A tyrosine on a strand of the target, a Knr4/Smi1-like domain-containing protein, lay amid methionine, valine and phenylalanine side chains, with acidic loops and a polar helical stretch completing the site. The binder was a 121-residue nanobody. Structures and binding effects alike were predicted by evaluating computer models of the interface, not measured.

Target sequence: MNAVIDGLMLELEQQLEEKVAEDLRDLLDEYKQLEGAAPEQLQLFEAEFGIRLPQDFRSFYNKKNGSGYGFHVLYPGNEGDGEYTPFYLMSLDEMREVKSYFCERDERLDAYYSSEEIQQLDPEIKPYLFHKAWYPFATMAGGSLYLMLDFDPAEPGTSGQIIMYVHDPDFVYYIAPSFTELLRASNRNLRTEIEEVDY

Starting nanobody: EVQLVESGGGLVQPGGSLRLSCAASGRGLGIYTMGWFRQAPGKGRELVASISGFNGRTYYPDSVEGRFTISRDNAKRMVYLQMNSLRAEDTAVYYCAATRGPLRDGSADYWGQGTQVTVSS

Predicted structure:
């Protein structure tokens, strides 16, 4: 049980109810009916990959196993950005599928970037292009952006921190210290800066 | 298509301050890293400040750290470079730039026309 995650999920659903455009109402209805992953499903996922999902992430997924394919509920970004790329949360099965071909092996940044370019990498992230410790859990249509759990951060980072992979030119960015903080920032953006959800 | 237009350059005394502005137009600017480069005569372009589109984090090389500040106002589609404690070696043409991914040495997807900054007594 996680009262913070429960409150954030309630807020999220209220905001979507208020702001989702008419032609997306069927997707919203499907989201409201989604079931969570059973504890056994979460345990099997963890055992398959030899990881422990953060408790806040588990708490969300125990109530909603993703957000439904293509129903974008996350709006990461900075306060005041004005324009946000929305993400949908992948189910455990979708996460498993993506992991089978993405970040399934290590590949270092210095094979592709100069040391001067790598100095621009956020200090919480180890200098990989792909890392087996990164677990994609959210994406957008076309799959060119991924939010990922990072279980092998650099020194100032925290295990389970949120990073984003950006295809073209293939680079990674620090987003949030936890799933809770990602969801908190996303809900703020949705509440205060997005008048209508329409995609 | 992104277009970048710099302004605010000029002549300033050593120790003075100057604020450069970059007006940006185009869609999807939030996924770009915005930055400022400078180029002194006979030299290559060097990065002096950048601000990430994804997390708003800034980067400065040692030569300007503590003196220059980059900022971004997405509502106005503006990027600013506040330059304090200016020195003669800061004399250069300053260019606003935008790219996806890290800013490369002297290279970006889009460039402004440049604005001259001259630090002289």

Residues are numbered sequentially along each chain, not by an antibody scheme. That tyrosine was the target's Tyr173, initially met by the binder's Phe54 in CDR2 and the backbone of Gly101 in CDR3. Each trial made one replacement in the parent sequence, the best design up to that point, and was compared with it.

Trial 1 made Arg104Glu in CDR3, and predicted binding was weaker. The arginine had packed against the target's helical Glu117 and formed a salt bridge with it. Glutamate still touched Glu117 but brought like charges together, probably turning attraction into repulsion. Arg104 was retained.

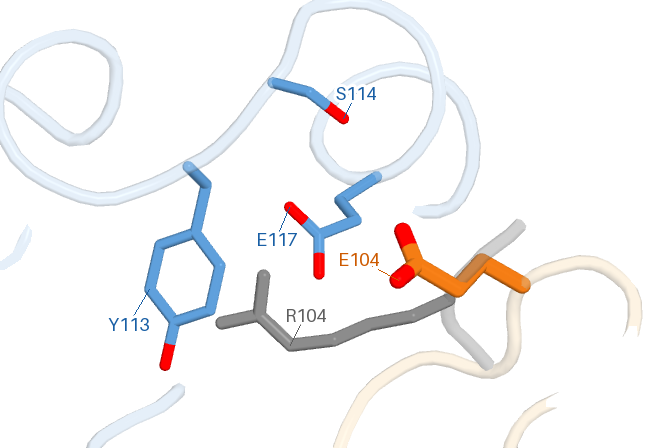
Arg104Glu near the target's Tyr113, Ser114 and Glu117, with the old side chain gray, the new one orange and target residues blue. In every panel, a dashed line is a polar contact in that particular model; a bond that most other predictions lack is treated as absent in the text.

In trial 2, Arg27Gln in CDR1 left predicted binding about the same. The salt bridge to the target's loop residue Glu83 disappeared, and glutamine found no lasting contact. The binder's framework Arg77 paired with Glu83 instead, which may have offset the loss. The parent sequence stayed as it was.

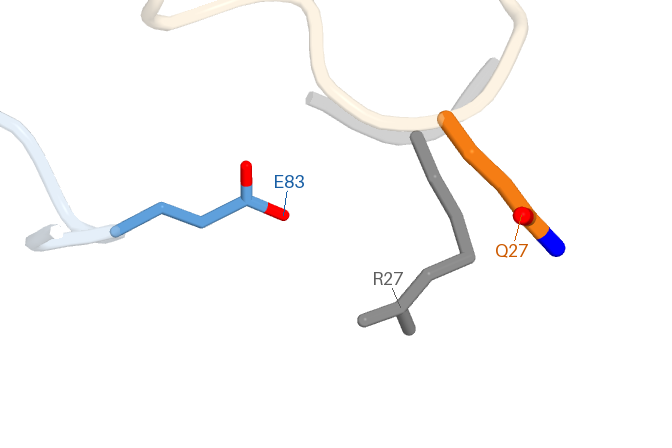
Arg27Gln with the target's Glu83.

With Pro102Ile in CDR3, trial 3, the modelled interface improved. Proline had rested against the target's Tyr113, Glu117, Gln120 and Phe171. Isoleucine kept those neighbors, reached Pro169 and added a backbone hydrogen bond to Tyr173. Its branched hydrocarbon chain plausibly suited this partly aromatic surface, and unlike proline it has a backbone NH to donate. Ile102 entered the parent sequence.

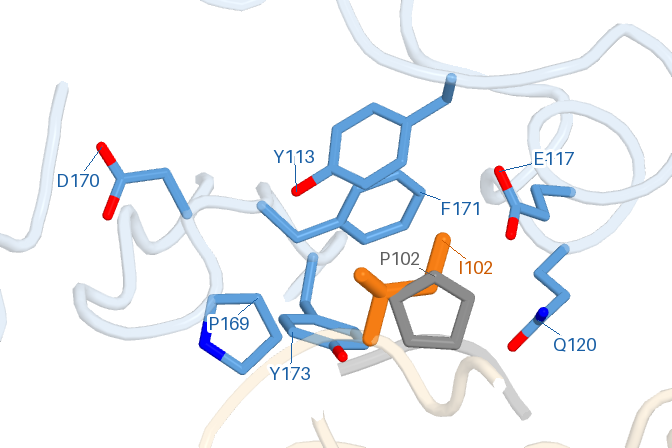
Pro102Ile among the target's Tyr113, Glu117, Gln120, Pro169, Phe171 and Tyr173.

Trial 4 introduced Thr33Asp in CDR1, and the predicted effect was negative. Threonine had only grazed the target's Tyr173, whereas aspartate packed against it and formed a hydrogen bond. Meanwhile the binder's Ile102 lost its packing with Gln120 and Pro169. In this parent sequence, the local gain apparently came at a greater cost to CDR3, and the replacement was not kept.

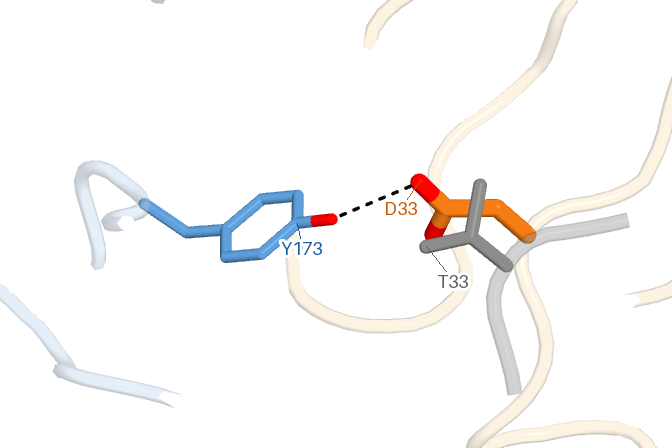
Thr33Asp beside the target's Tyr173.

Arg27His, in trial 5, made no appreciable difference to predicted binding. In the current parent sequence this CDR1 arginine only brushed the target's Glu83, and histidine did likewise. There seemed to be little to lose, and Arg27 remained.

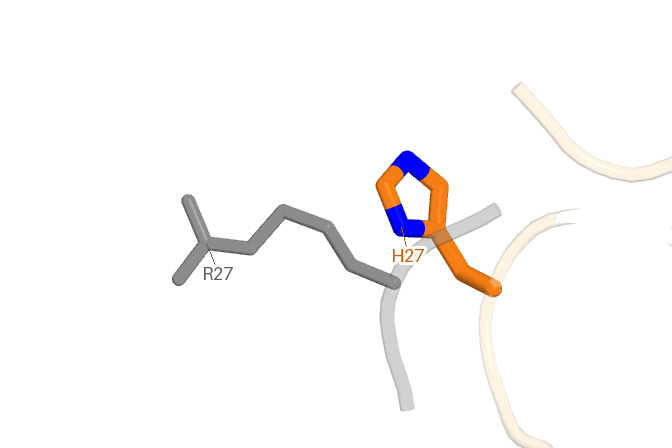
Arg27His, with no target residue near enough to be drawn.

Trial 6 tested Tyr59Glu in CDR2, and the modelled interface deteriorated sharply. Tyrosine had hydrogen-bonded to the target's Gln119 and lain against both Gln119 and Gln120. The shorter glutamate hardly reached either, and the binder's Ile102 also lost contact with Pro169. A broad ring with a polar tip probably suited these helical glutamines better than a carboxylate did, especially on so acidic a target. Tyr59 stayed.

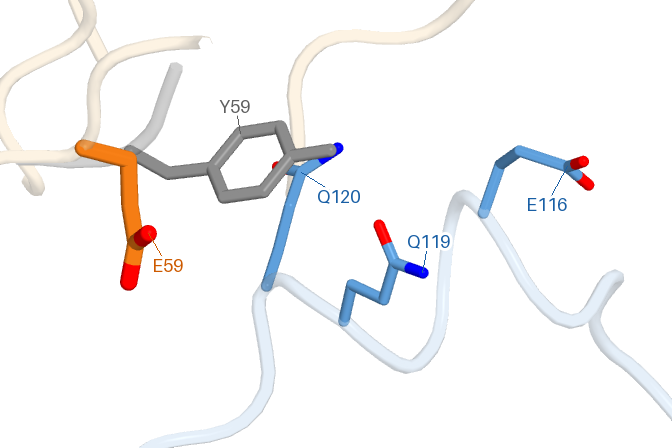
Tyr59Glu near the target's Glu116, Gln119 and Gln120.

Trial 7 made Arg27Gln, now alongside Ile102, and predicted binding was essentially unchanged. A glancing contact with the target's Glu83 gave way to no persistent contact, and the binder's framework Asn74 lost its hydrogen bond to Asp81. Neither interaction appeared to matter much, and the replacement was dropped.

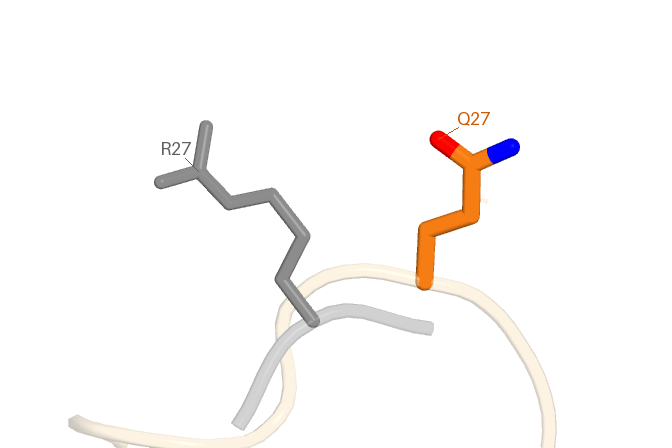
Arg27Gln, with no target residue within drawing range.

The predicted effect of Ser107Met in CDR3, trial 8, was neutral. Serine had been at the fringe of the target's Pro169, and methionine settled against nothing on the target. Extra hydrophobic bulk presumably offered little without a surface to cover. Ser107 was retained.

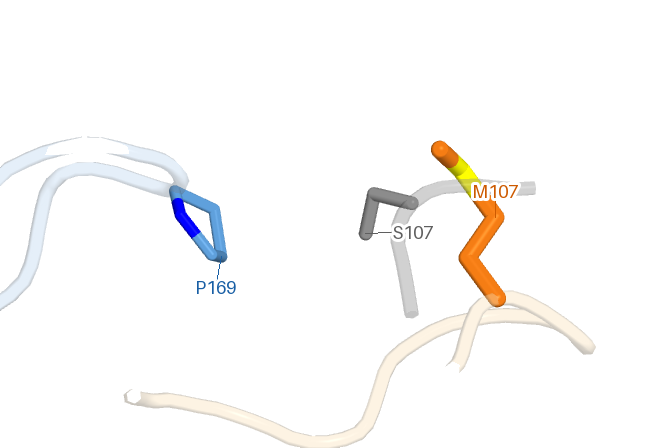
Ser107Met with the target's Pro169.

In trial 9, Arg104Asp in CDR3 was predicted to diminish binding greatly. Arginine had packed on the target's Tyr113 and Glu117 and formed a salt bridge with the latter. Aspartate lost all of this and placed a negative charge near Glu117, while the binder's Ile102 slipped off Pro169. Both acidic replacements here thus pointed to charge repulsion, perhaps compounded by aspartate's short reach. The parent sequence kept Arg104.

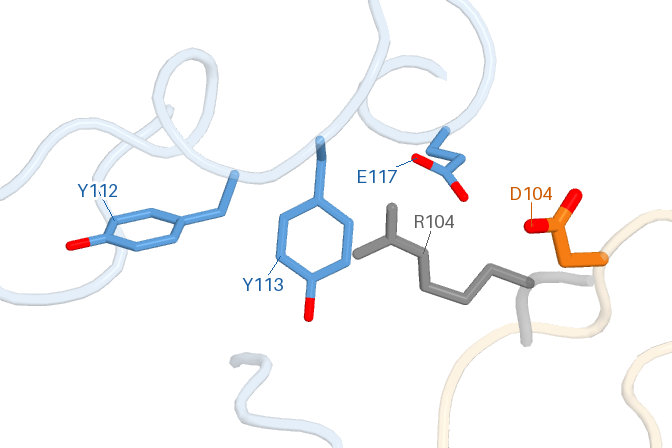
Arg104Asp near the target's Tyr112, Tyr113 and Glu117.

Trial 10 made Phe54Val in CDR2, and predicted binding was stronger. Phenylalanine had covered the target's strand residues Met164, Val166 and Tyr173, while valine touched only Met164 and Tyr173. Elsewhere in the binder, Ile31 gained packing on Leu145, Arg100 hydrogen-bonded to the backbone of His167, and Arg27 regained its salt bridge with Glu83. Ile102 gave up its Pro169 contact and its backbone hydrogen bond to Tyr173. The smaller hydrophobic side chain may have let the surrounding loops settle more favorably overall. Val54 was carried forward.

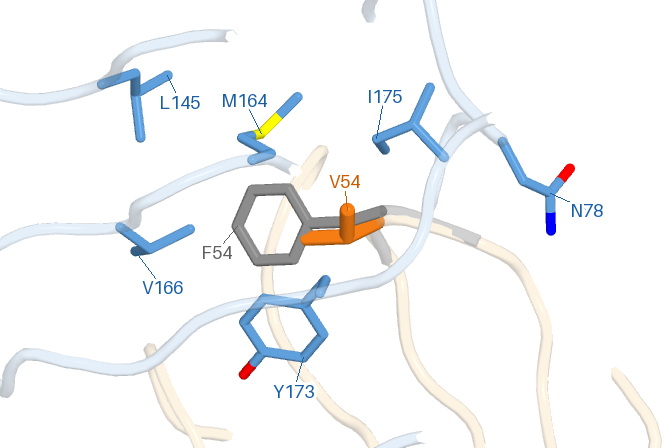
Phe54Val among the target's Asn78, Leu145, Met164, Val166, Tyr173 and Ile175.

Asp105Ser in CDR3, trial 11, neither boosted nor diminished predicted binding noticeably. Neither side chain engaged the target consistently, so this negative charge, unlike one at position 104, was probably out of the way. Asp105 remained.

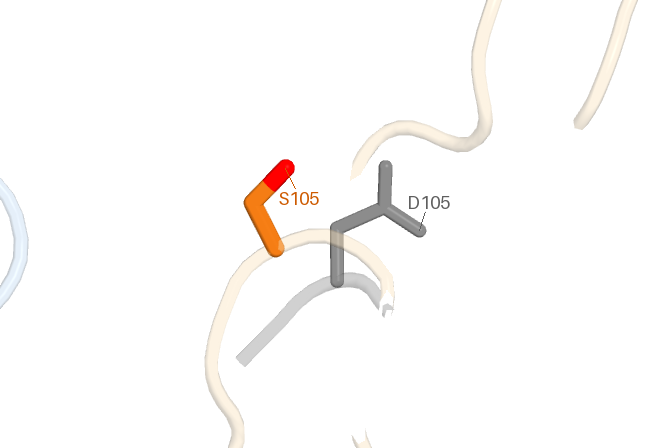
Asp105Ser, with no target residue close enough to be shown.

Trial 12 made Thr33Asp in CDR1, now alongside Val54, and the predicted effect was positive. As in trial 4, aspartate replaced a marginal contact with packing and a hydrogen bond to the target's Tyr173, whose hydroxyl is a natural partner for a carboxylate. This time the binder's Ile102 lost no packing and recovered its backbone hydrogen bond to Tyr173. The two parent sequences differed only at position 54, so the benefit of aspartate depended on that residue, possibly because valine left more room around the tyrosine. Asp33 joined the parent sequence.

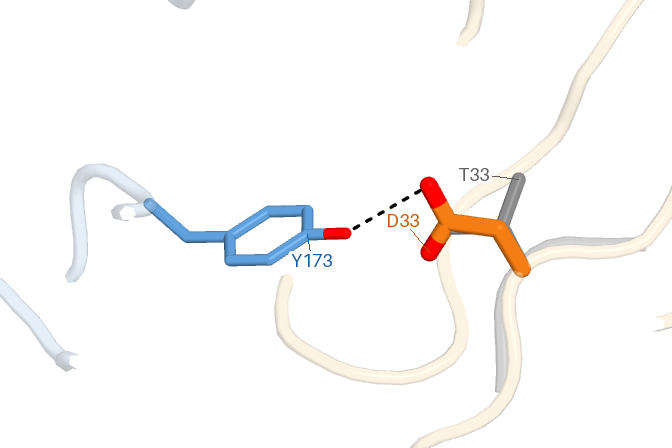
Thr33Asp with the target's Tyr173.

With Asn55Phe in CDR2, trial 13, predicted binding was far weaker. Asparagine had hydrogen-bonded to the target's Asp122 and to the backbone of Tyr174. The variant could not be placed on the target with confidence, so its contacts were unknown. A bulky ring with no hydrogen-bonding groups would be expected to suit this polar spot poorly. Asn55 was kept.

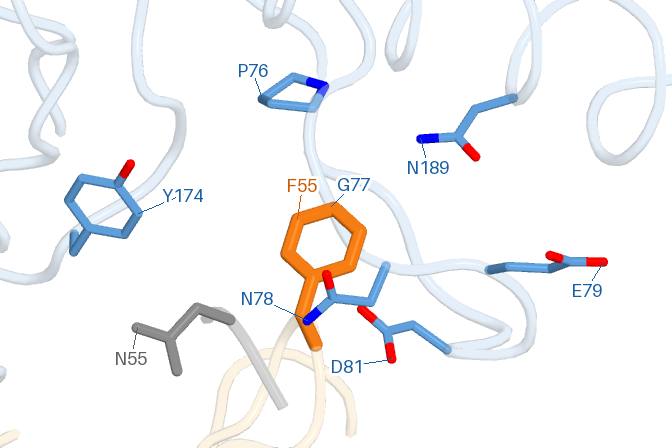
Asn55Phe laid onto the earlier design's pose, near the target's Gly77, Asn78, Glu79, Asp81 and Tyr174.

Trial 14, Arg27Thr in CDR1, left the modelled interface about as favorable as before. The salt bridge with the target's Glu83 dwindled to a faint contact. Together with glutamine and histidine, threonine suggested that this pairing contributed little, and the parent sequence was unchanged.

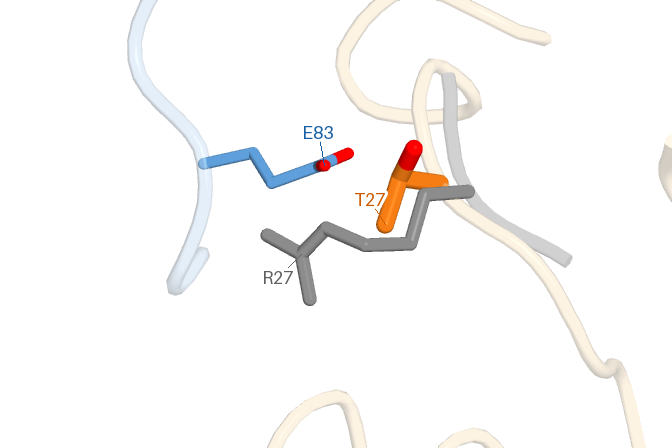
Arg27Thr with the target's Glu83.

In trial 15, Arg57Leu in CDR2 made the modelled interface deteriorate severely. Arginine had formed salt bridges with the target's loop residues Asp122 and Glu124 while packing on Asp122 and Tyr174. No reliable binding arrangement emerged for the leucine variant. Leaving those carboxylates without a positive partner was a likely cause, and Arg57 stayed.

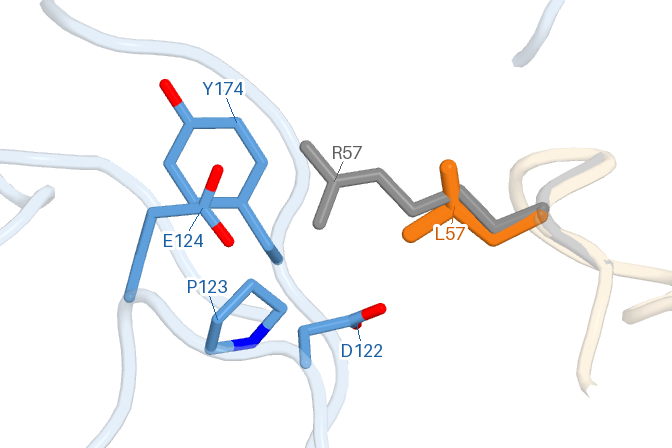
Arg57Leu laid onto the earlier design's pose, near the target's Asp122, Pro123, Glu124 and Tyr174.

Arg57Tyr, in trial 16, was predicted to diminish binding markedly. Tyrosine packed on the target's Asp122, Pro123, Glu124 and Tyr174 and hydrogen-bonded to Glu124, but the salt bridges were gone. The binder's Asn74 gained a hydrogen bond to Asp81, while CDR3 lost hydrogen bonds from Arg100 to the Asp168 backbone, from the Ile102 backbone to Tyr173, and from Arg104 to the Tyr112 backbone. As with leucine, the missing charge was a probable cause, and broader packing did not make up for it. The replacement was discarded.

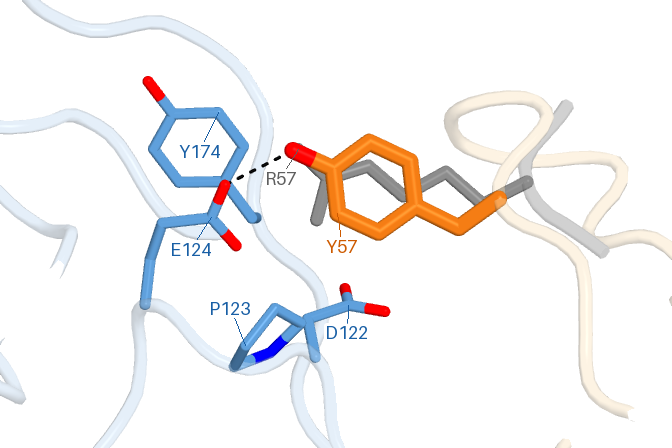
Arg57Tyr against the target's Asp122, Pro123, Glu124 and Tyr174.

Trial 17 made Ser50Arg in CDR2, and predicted binding was weaker. Serine had scarcely met the target's Gln120, and arginine hydrogen-bonded to its backbone. However, the binder's Arg100, Ile102 and Arg104 lost the same hydrogen bonds as in trial 16. The long side chain may have displaced CDR3, costing more than it added. Ser50 was retained.

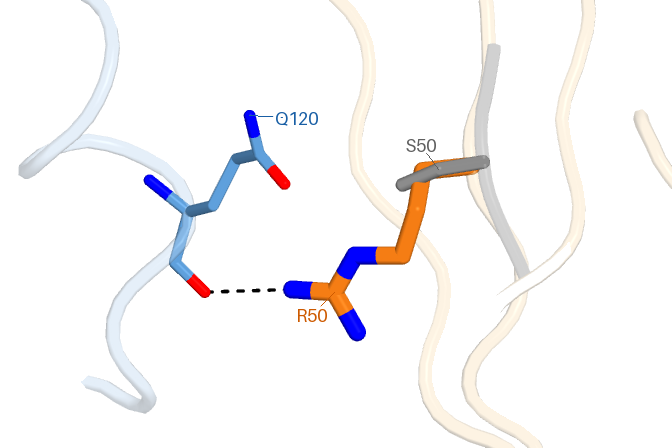
Ser50Arg beside the target's Gln120.

The best design overall was that of trial 12, carrying Thr33Asp, Phe54Val and Pro102Ile. Its predicted binding was far stronger than that of the starting nanobody, and its interface was modelled with confidence.

Final nanobody: EVQLVESGGGLVQPGGSLRLSCAASGRGLGIYDMGWFRQAPGKGRELVASISGVNGRTYYPDSVEGRFTISRDNAKRMVYLQMNSLRAEDTAVYYCAATRGILRDGSADYWGQGTQVTVSS

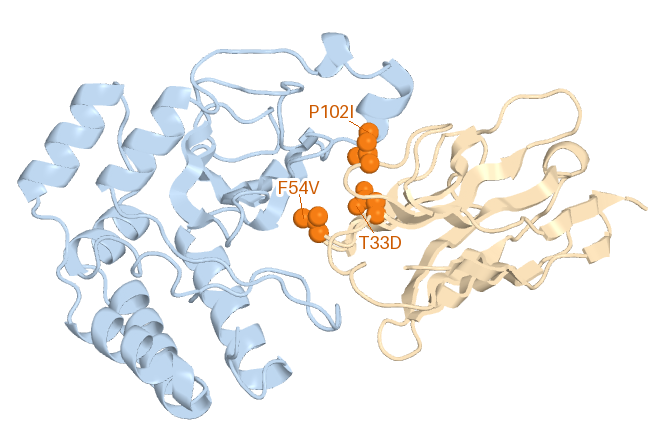
The whole final complex, with the target pale blue, the binder pale orange and the side chains that differ from the start as orange spheres.

Taken together, the predictions favored a binder gathered around the target's Tyr173. That meant a compact hydrophobic valine at binder position 54, an aspartate at 33 provided valine was in place, and backbone hydrogen bonds from 101 and 102. Isoleucine was preferred to proline at 102, against the target's Tyr113, Glu117, Gln120 and Phe171. Around this center, the models favored arginine at 57 for Asp122 and Glu124, arginine at 104 for Glu117, a small hydrogen-bonding asparagine at 55 for Asp122 and the Tyr174 backbone, and tyrosine at 59 for Gln119 and Gln120. The binder's Ile31 and Arg100 extended the final interface toward Leu145 and the loop around His167, though neither was varied.

Binder positions 27, 105 and 107 tolerated the replacements tried, with no predicted gain. The predictions argued against acidic side chains at 59 or 104, uncharged ones at 57, a bulky aromatic at 55 and a long arginine at 50, and against any new contact gained at the expense of CDR3's overall fit.